Student: The target is a YolD-like protein from Cytophagales, possibly just one domain of it: MKTVEKIEKEQIKQLKFCRKEVLADKDARKKRDFDLMRAQALGNLLKNKVSITFETADEKVYQVQTTIWAVGSEFVCLKSDISIPINSIIEIE

The starting binder is a nanobody: QVQLQESGGGLVQAGGSLRLSCAASGSTFPIEAMGWYRQAPGKQREFVAISLTKRTFYAGSVKGRFTISRDNAKNTVYLQMNSLEPEDTAVYYCNVRTDDVNYWGQGTQVTVSA

Predicted structure:
């Protein structure tokens, strides 16, 4: 059981990430990839915010509500100088 | 509001190069990001590249072939597209973000023939 802390996207700059993959289940990884691509399309066209749940290097879990600017090969861009490694993302709603 | 002027599209043979430009004007707020997206017929608009204040990001499909650059004095973003493939054929859209507001250009057609 992990406590989810809600934060503002500007606080993400202070967080540390590691490169470990937080989802063990391959079907969960495929769903995450699908949800990210859908969120990028909707955010770019409709300006919808999504809820992103992610884990930092110290294994704390955070949630942010924001738009997704871009989904790169390894990172999700939320704003200038604010990104989250895809491998750290647990869920997008 | 922000006006976007795109240029540089056209027809090119596979293996060729094109350079897209997009100039932004009319912004009363700092431009936070300038980037490029593309849409092929029957597909969703997809991310190509984005230039932020300190970082750039590329879609995996274009990394190593495309280079985004920016001239902040002119509020202009460029996309150098090298080693073009027929799969790069799409309408390319300039995207500019200010104060969390999203602005889109009208698009420029890029067609890559075999």
């Amino acid at each position: 059981m992990k406590t989810v802390e809600k934060i503002e996207k500007e606080q993400i700059k202070q967080l540390k990430f590691c490169r470990k993959e937080v989802l063990a289940d391959k079907d969960a990884r495929k769903k995450r990839d699908f949800d990210l691509m859908r969120a990028q399309a909707l955010g770019n066209l409709l300006k919808n915010k999504v809820s992103i749940t992610f884990e930092t290097a110290d294994e704390k879990v955070y949630q942010v509500q924001t738009t997704i600017w871009a989904v790169g090969s390894e990172f999700v861009c939320l704003k200038s100088d604010i990104s989250i490694p895809i491998n750290s993302i647990i869920e997008i709603e | 509001q922000v006006q976007l002027q795109e240029s540089g599209g056209g027809l090119v043979q596979a293996g060729g190069s094109l350079r897209l430009s997009c100039a932004a004007s009319g912004s009363t707020f700092p431009i936070e990001a300038m980037g490029w997206y593309r849409q092929a017929p029957g597909k969703q608009r997809e991310f190509v590249a984005i230039s932020l204040t300190k970082r750039t990001f590329y879609a995996g499909s274009v990394k190593g072939r495309f280079t985004i650059s920016r001239d902040n004095a002119k509020n202009t973003v460029y996309l150098q597209m090298n080693s073009l493939e027929p799969e790069d054929t799409a309408v390319y859209y300039c995207n500019v973000r200010t104060d969390d507001v999203n602005y889109w250009g009208q698009g420029t057609q890029v067609t890559v023939s075999a």

How does it sit?

Tutor: Every structure and binding outcome here comes from prediction, not measurement. Numbering is sequential along each chain, not an antibody scheme. Binder E32, A33, I50, L52 and R97 gather around the target's W69. CDR2 lies along target F75, C77, S80, D81 and S83, framework Y37 and W104 meet the target's helical N44, and D100 in CDR3 pairs with target K9.

Student: What does the trial of F57->W + R97->F do? F57 rests against target F75, C77 and S83, while R97 hydrogen-bonds to target N44 and leans on W69.

Tutor: It underperforms in silico, and the variant cannot be placed reliably on the target. Either larger ring might fit poorly, but their effects can't be separated. The start remains the working design.

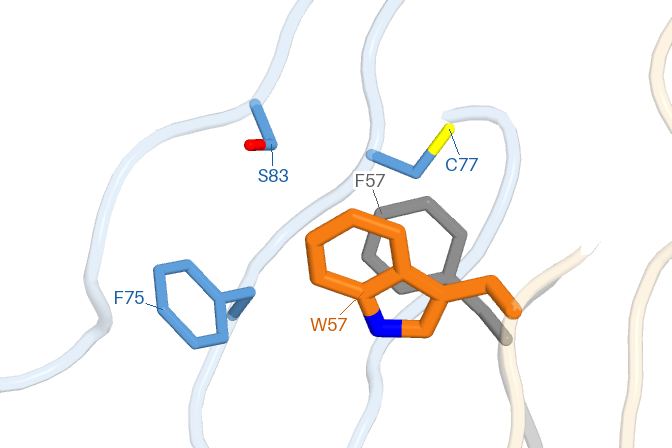
F57->W near target F75, C77 and S83, with the old side chain gray, the new one orange and target residues blue. Dashes in these pictures mark polar contacts in a single prediction; a bond that most other predictions lack is treated as absent in the text.

Student: And L52->E? That CDR2 leucine touches target W69, C77 and S80.

Tutor: The mutation is predicted to impair binding and is dropped. No dependable complex emerges, perhaps because a charge suits this largely nonpolar patch poorly.

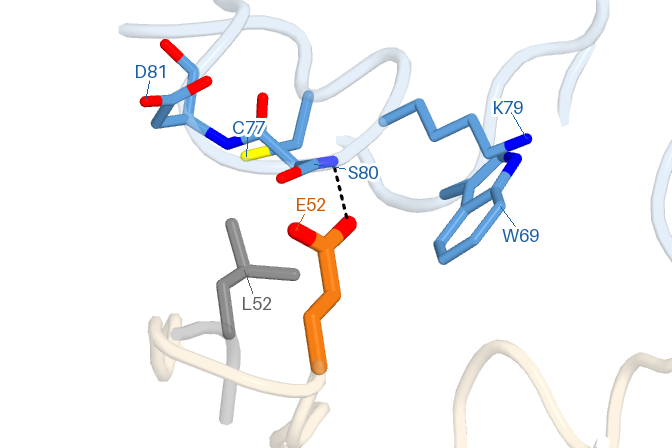
L52->E beside target W69, C77, S80 and D81.

Student: What about R97->Y alone, replacing the arginine that reaches target N44 and W69?

Tutor: It is computed to be unfavorable, with the binder's placement uncertain. A broad, stiff ring may not fit where a flexible chain does. The working design is unchanged.

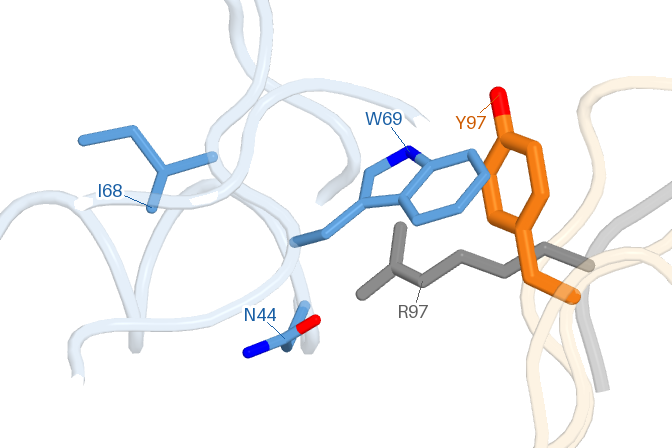
R97->Y near target N44, I68 and W69.

Student: Take R55->K + A59->G in CDR2. R55 hydrogen-bonds to target S83, and A59 has no lasting partner.

Tutor: The pair outperforms the start in silico and becomes the working design. K55 lies against target D81 and forms hydrogen bonds with it involving each residue's backbone, while G59 grazes target S73. Binder L52 and T53 also gain contacts with D81, though binder R45 loses target L45. A better-seated CDR2 is plausible, but neither mutation can take the credit alone.

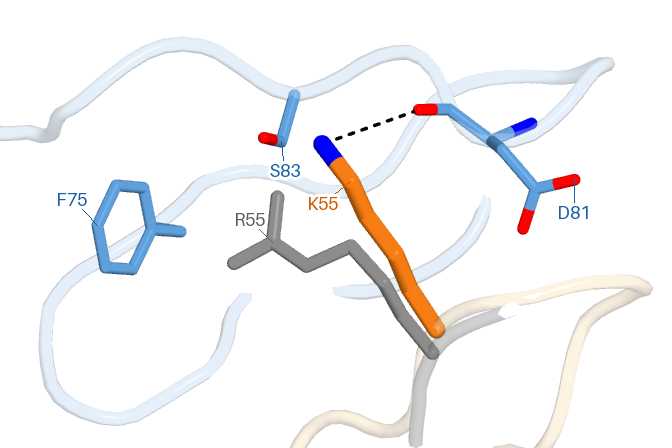
R55->K with target F75, D81 and S83.

Student: How does T53->K + R97->N fare? T53's backbone bonds to target D81, and R97 now bonds to the backbone of target W69 as well as to N44.

Tutor: It underperforms badly in silico and is discarded. With no trustworthy model of the complex, the responsible mutation is unclear.

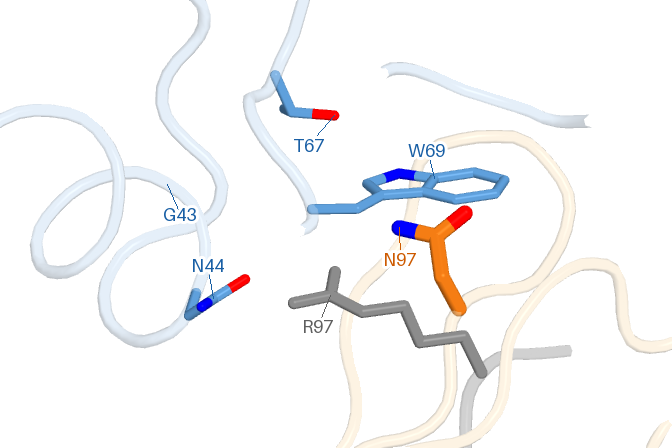
R97->N with target G43, N44, T67 and W69.

Student: Suppose R97->P replaces that same arginine, with its hydrogen bonds and its contact with the target's W69 ring.

Tutor: That is predicted to improve binding, and it joins the working design. P97 keeps the W69 contact without the hydrogen bonds. Binder E32 trades a salt bridge to target K79 for a bond to the S80 backbone, and binder Y37 reaches target Q40. Proline may stiffen CDR3 while offering the tryptophan a compact nonpolar surface, which tyrosine would not.

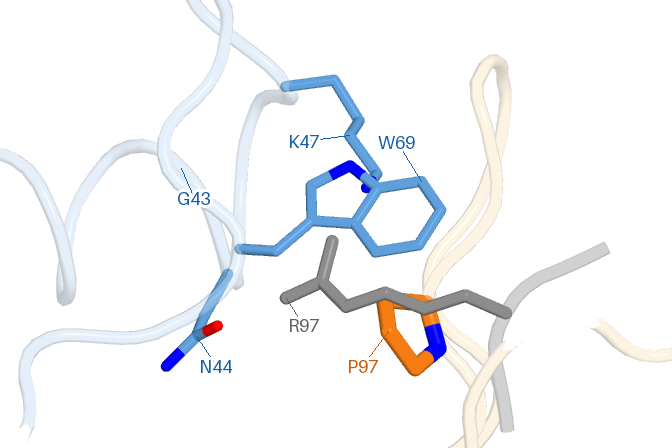
R97->P among target G43, N44, K47 and W69.

Student: What happens with D99->S? This CDR3 aspartate lies against target K79 and forms a salt bridge with it.

Tutor: It is computed to be strongly unfavorable, so D99 stays. Serine only brushes target K9, K49, T67, W69 and K79. Losing a negative charge among those lysines is the likely cost.

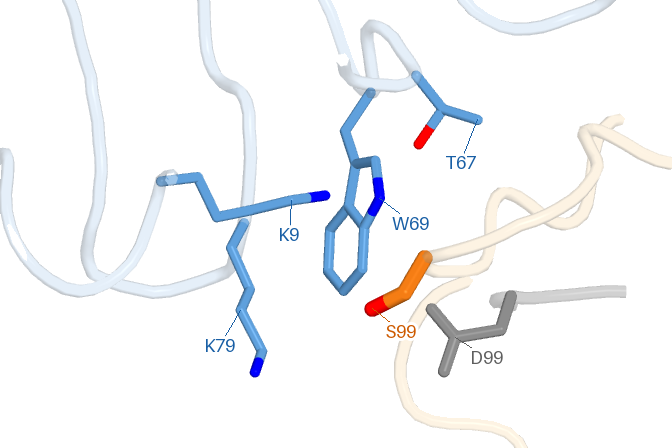
D99->S near target K9, T67, W69 and K79.

Student: And K55->D, at the lysine that nestles against target D81?

Tutor: The working design outperforms this variant in silico and stands. D55 holds on to nothing consistently, and the binder settles differently, with its L52 leaving target D81 and its E32 losing the bond to target S80. Repulsion between the two aspartates could explain it.

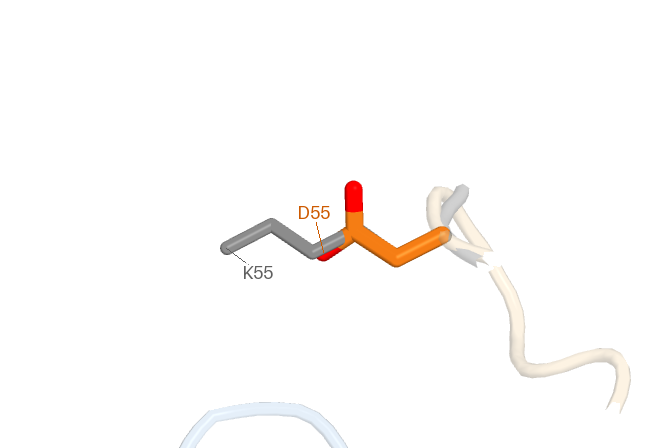
K55->D, with the old binder laid onto the new pose and no target residue near enough to draw.

Student: Consider A33->G + T53->L. A33 in CDR1 touches target W69, and T53 bonds to target D81 through its backbone.

Tutor: Together they are computed to be favorable, and both are carried forward. L53 keeps the backbone bond and adds side-chain contact with D81, while G33 only skims W69. Binder L52 regains a contact with W69, though binder D99 loses its bridge to target K79. The gain may reflect snugger packing, but neither mutation is tested alone.

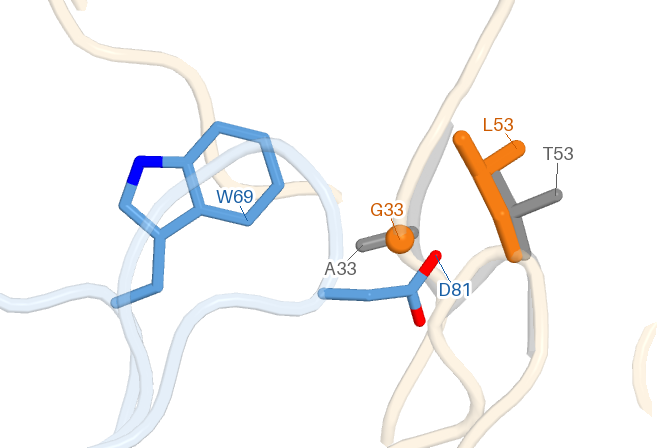
A33->G + T53->L with target W69 and D81.

Student: What of L52->F + P97->M? Both old residues touch target W69, and L52 also meets D81.

Tutor: The pair is predicted to impair binding severely and is set aside. The binder finds no convincing position. Extra bulk around the tryptophan could be responsible, from either mutation or both.

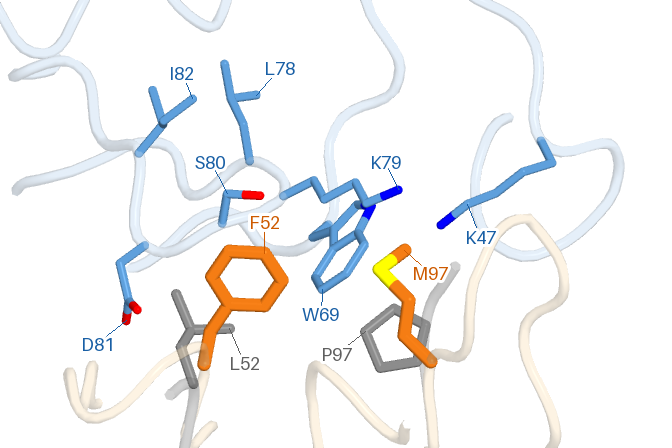
L52->F + P97->M laid onto the earlier design's pose, near target K47, W69, S80 and D81.

Student: Then L52->Y + N102->G? L52 sits against target W69 and D81. N102 in CDR3 bonds to target K47 and the backbones of G43 and N44.

Tutor: This underperforms by a wide margin in silico, again without a reliable complex, and is not kept. Tyrosine may crowd the site, or glycine may cost CDR3 its hold on the helix.

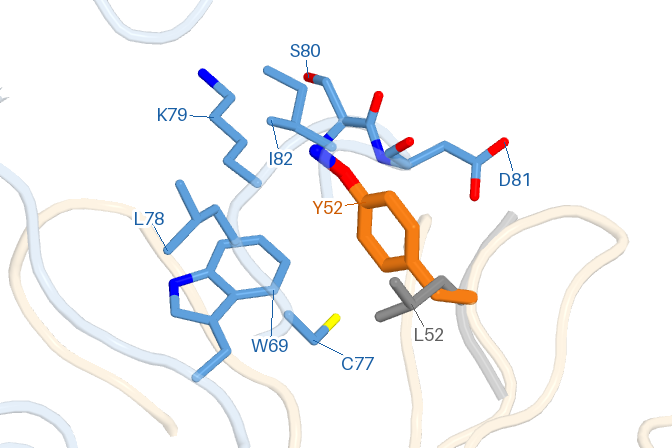
L52->Y beside target W69, C77, S80 and D81.

Student: How about L53->D? The leucine lies against target D81 and bonds to it through the backbone.

Tutor: It is computed to be highly unfavorable, so leucine remains. The backbone bond survives, but D53 puts a negative charge close to D81. Repulsion probably adds to the loss of side-chain packing.

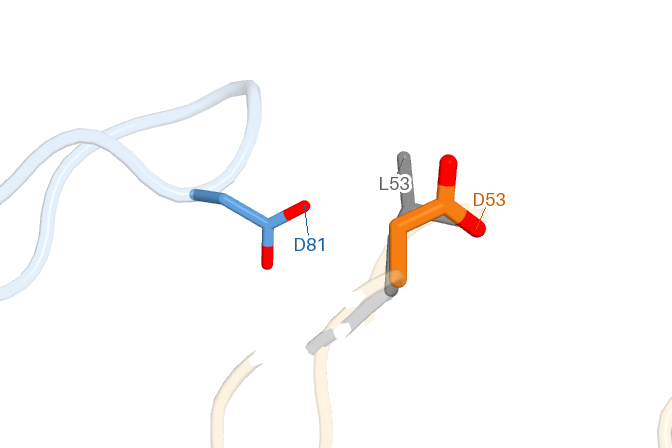
L53->D next to target D81.

Student: In CDR1, what does E32->L + G33->R do? E32 contacts target W69 and K79 and bonds to the S80 backbone, while G33 lightly touches W69.

Tutor: The prediction is that they impair binding greatly, and neither is retained. No credible arrangement appears. Leucine cannot make the glutamate's hydrogen bond, and arginine may be too large beside W69, but either could be the cause.

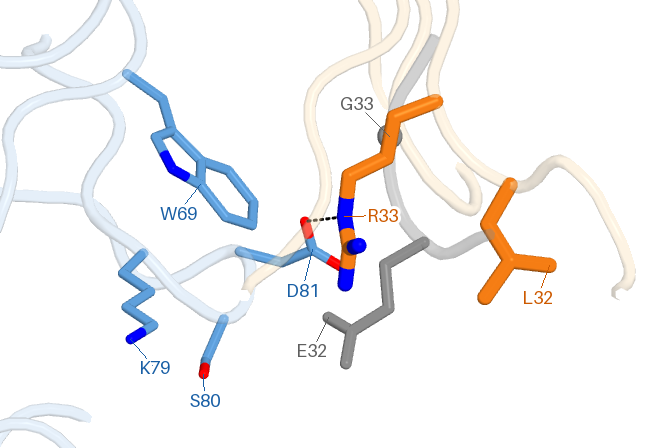
E32->L + G33->R near target W69, K79, S80 and D81.

Student: And D99->T? The aspartate now forms a salt bridge with target K9 and a hydrogen bond with W69.

Tutor: Threonine underperforms heavily in silico, leaving the binding mode unresolved, and the working design keeps D99. As with serine, a hydroxyl seems a poor substitute for the charge.

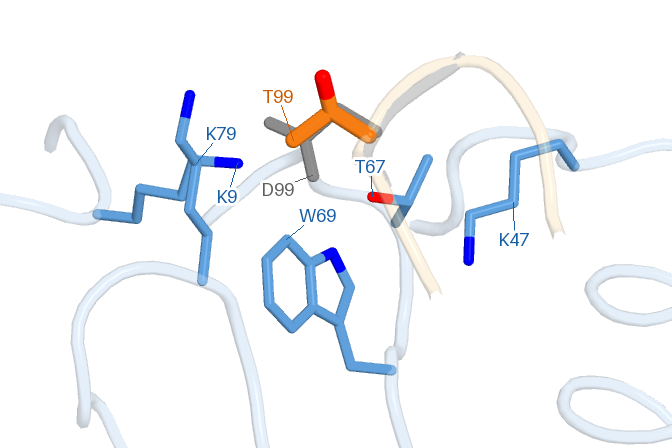
D99->T laid onto the earlier design's pose, near target K9, K47, W69 and K79.

Student: What about L52->M, at the leucine touching target W69 and D81?

Tutor: Methionine is predicted to improve binding and enters the working design. It keeps both contacts and also reaches target C77. Elsewhere, binder D99 gains a backbone bond to target T67, and binder I50 leaves target A70. A flexible, uncharged chain probably fits this patch better than branched leucine or charged glutamate.

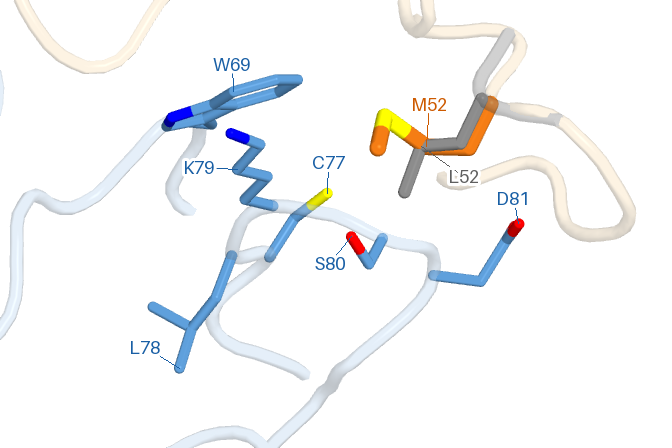
L52->M with target W69, C77, S80 and D81.

Student: How does V101->E + N102->D compare? V101 grazes target K47, while N102 rests against it and bonds to both K47 and the G43 backbone.

Tutor: Predicted binding is essentially unchanged, so the working design stays. E101 still only grazes K47. D102 forms a salt bridge with K47 and bonds to target N44, but the G43 bond goes, as does binder D99's bond to target T67. Gains and losses may cancel.

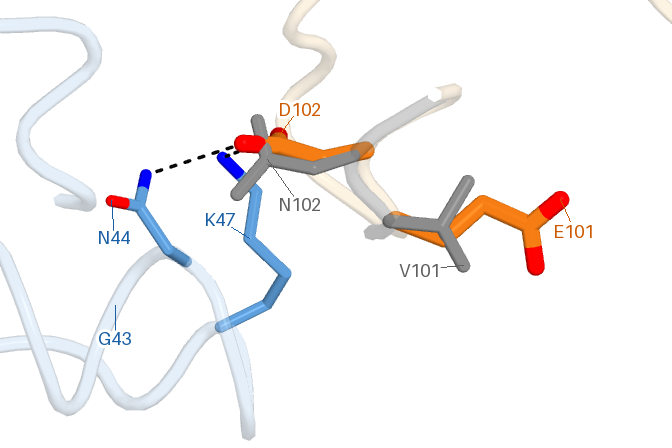
V101->E + N102->D near target G43, N44 and K47.

Student: Which design is best overall?

Tutor: The one carrying A33->G + L52->M + T53->L + R55->K + A59->G + R97->P. It far outperforms the start in silico, and its interface is predicted with confidence: QVQLQESGGGLVQAGGSLRLSCAASGSTFPIEGMGWYRQAPGKQREFVAISMLKKTFYGGSVKGRFTISRDNAKNTVYLQMNSLEPEDTAVYYCNVPTDDVNYWGQGTQVTVSA

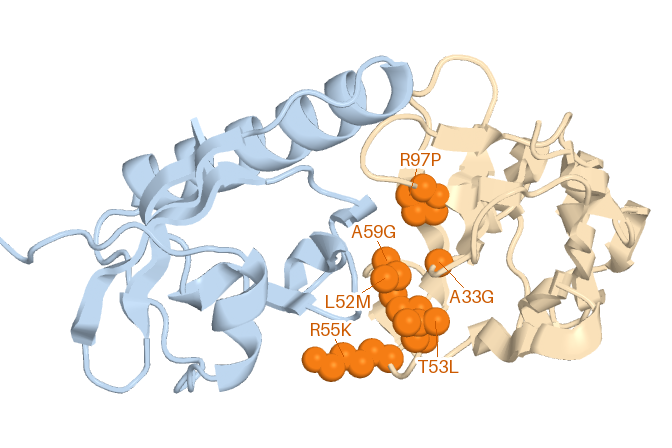
The final complex, with the target pale blue, the binder pale orange and side chains that differ from the start as orange spheres.

Student: So what does this target want from a binder?

Tutor: The predictions favor surrounding target W69 with flexible, nonpolar methionine at binder position 52 and compact proline at 97, with E32 alongside. They favor an acid at 99, facing the target's lysines. Around target D81, they favor CDR2 backbone hydrogen bonds, with leucine at 53 and lysine at 55, although both arrive with other mutations. Binder F47 and F57 cover the target's strands, and asparagine or possibly aspartate at 102 meets target K47.

They disfavor acids at 52, 53 and 55, tyrosine at 97, and serine or threonine at 99. Aromatic rings at 52 also look risky, though they appear only in paired mutations.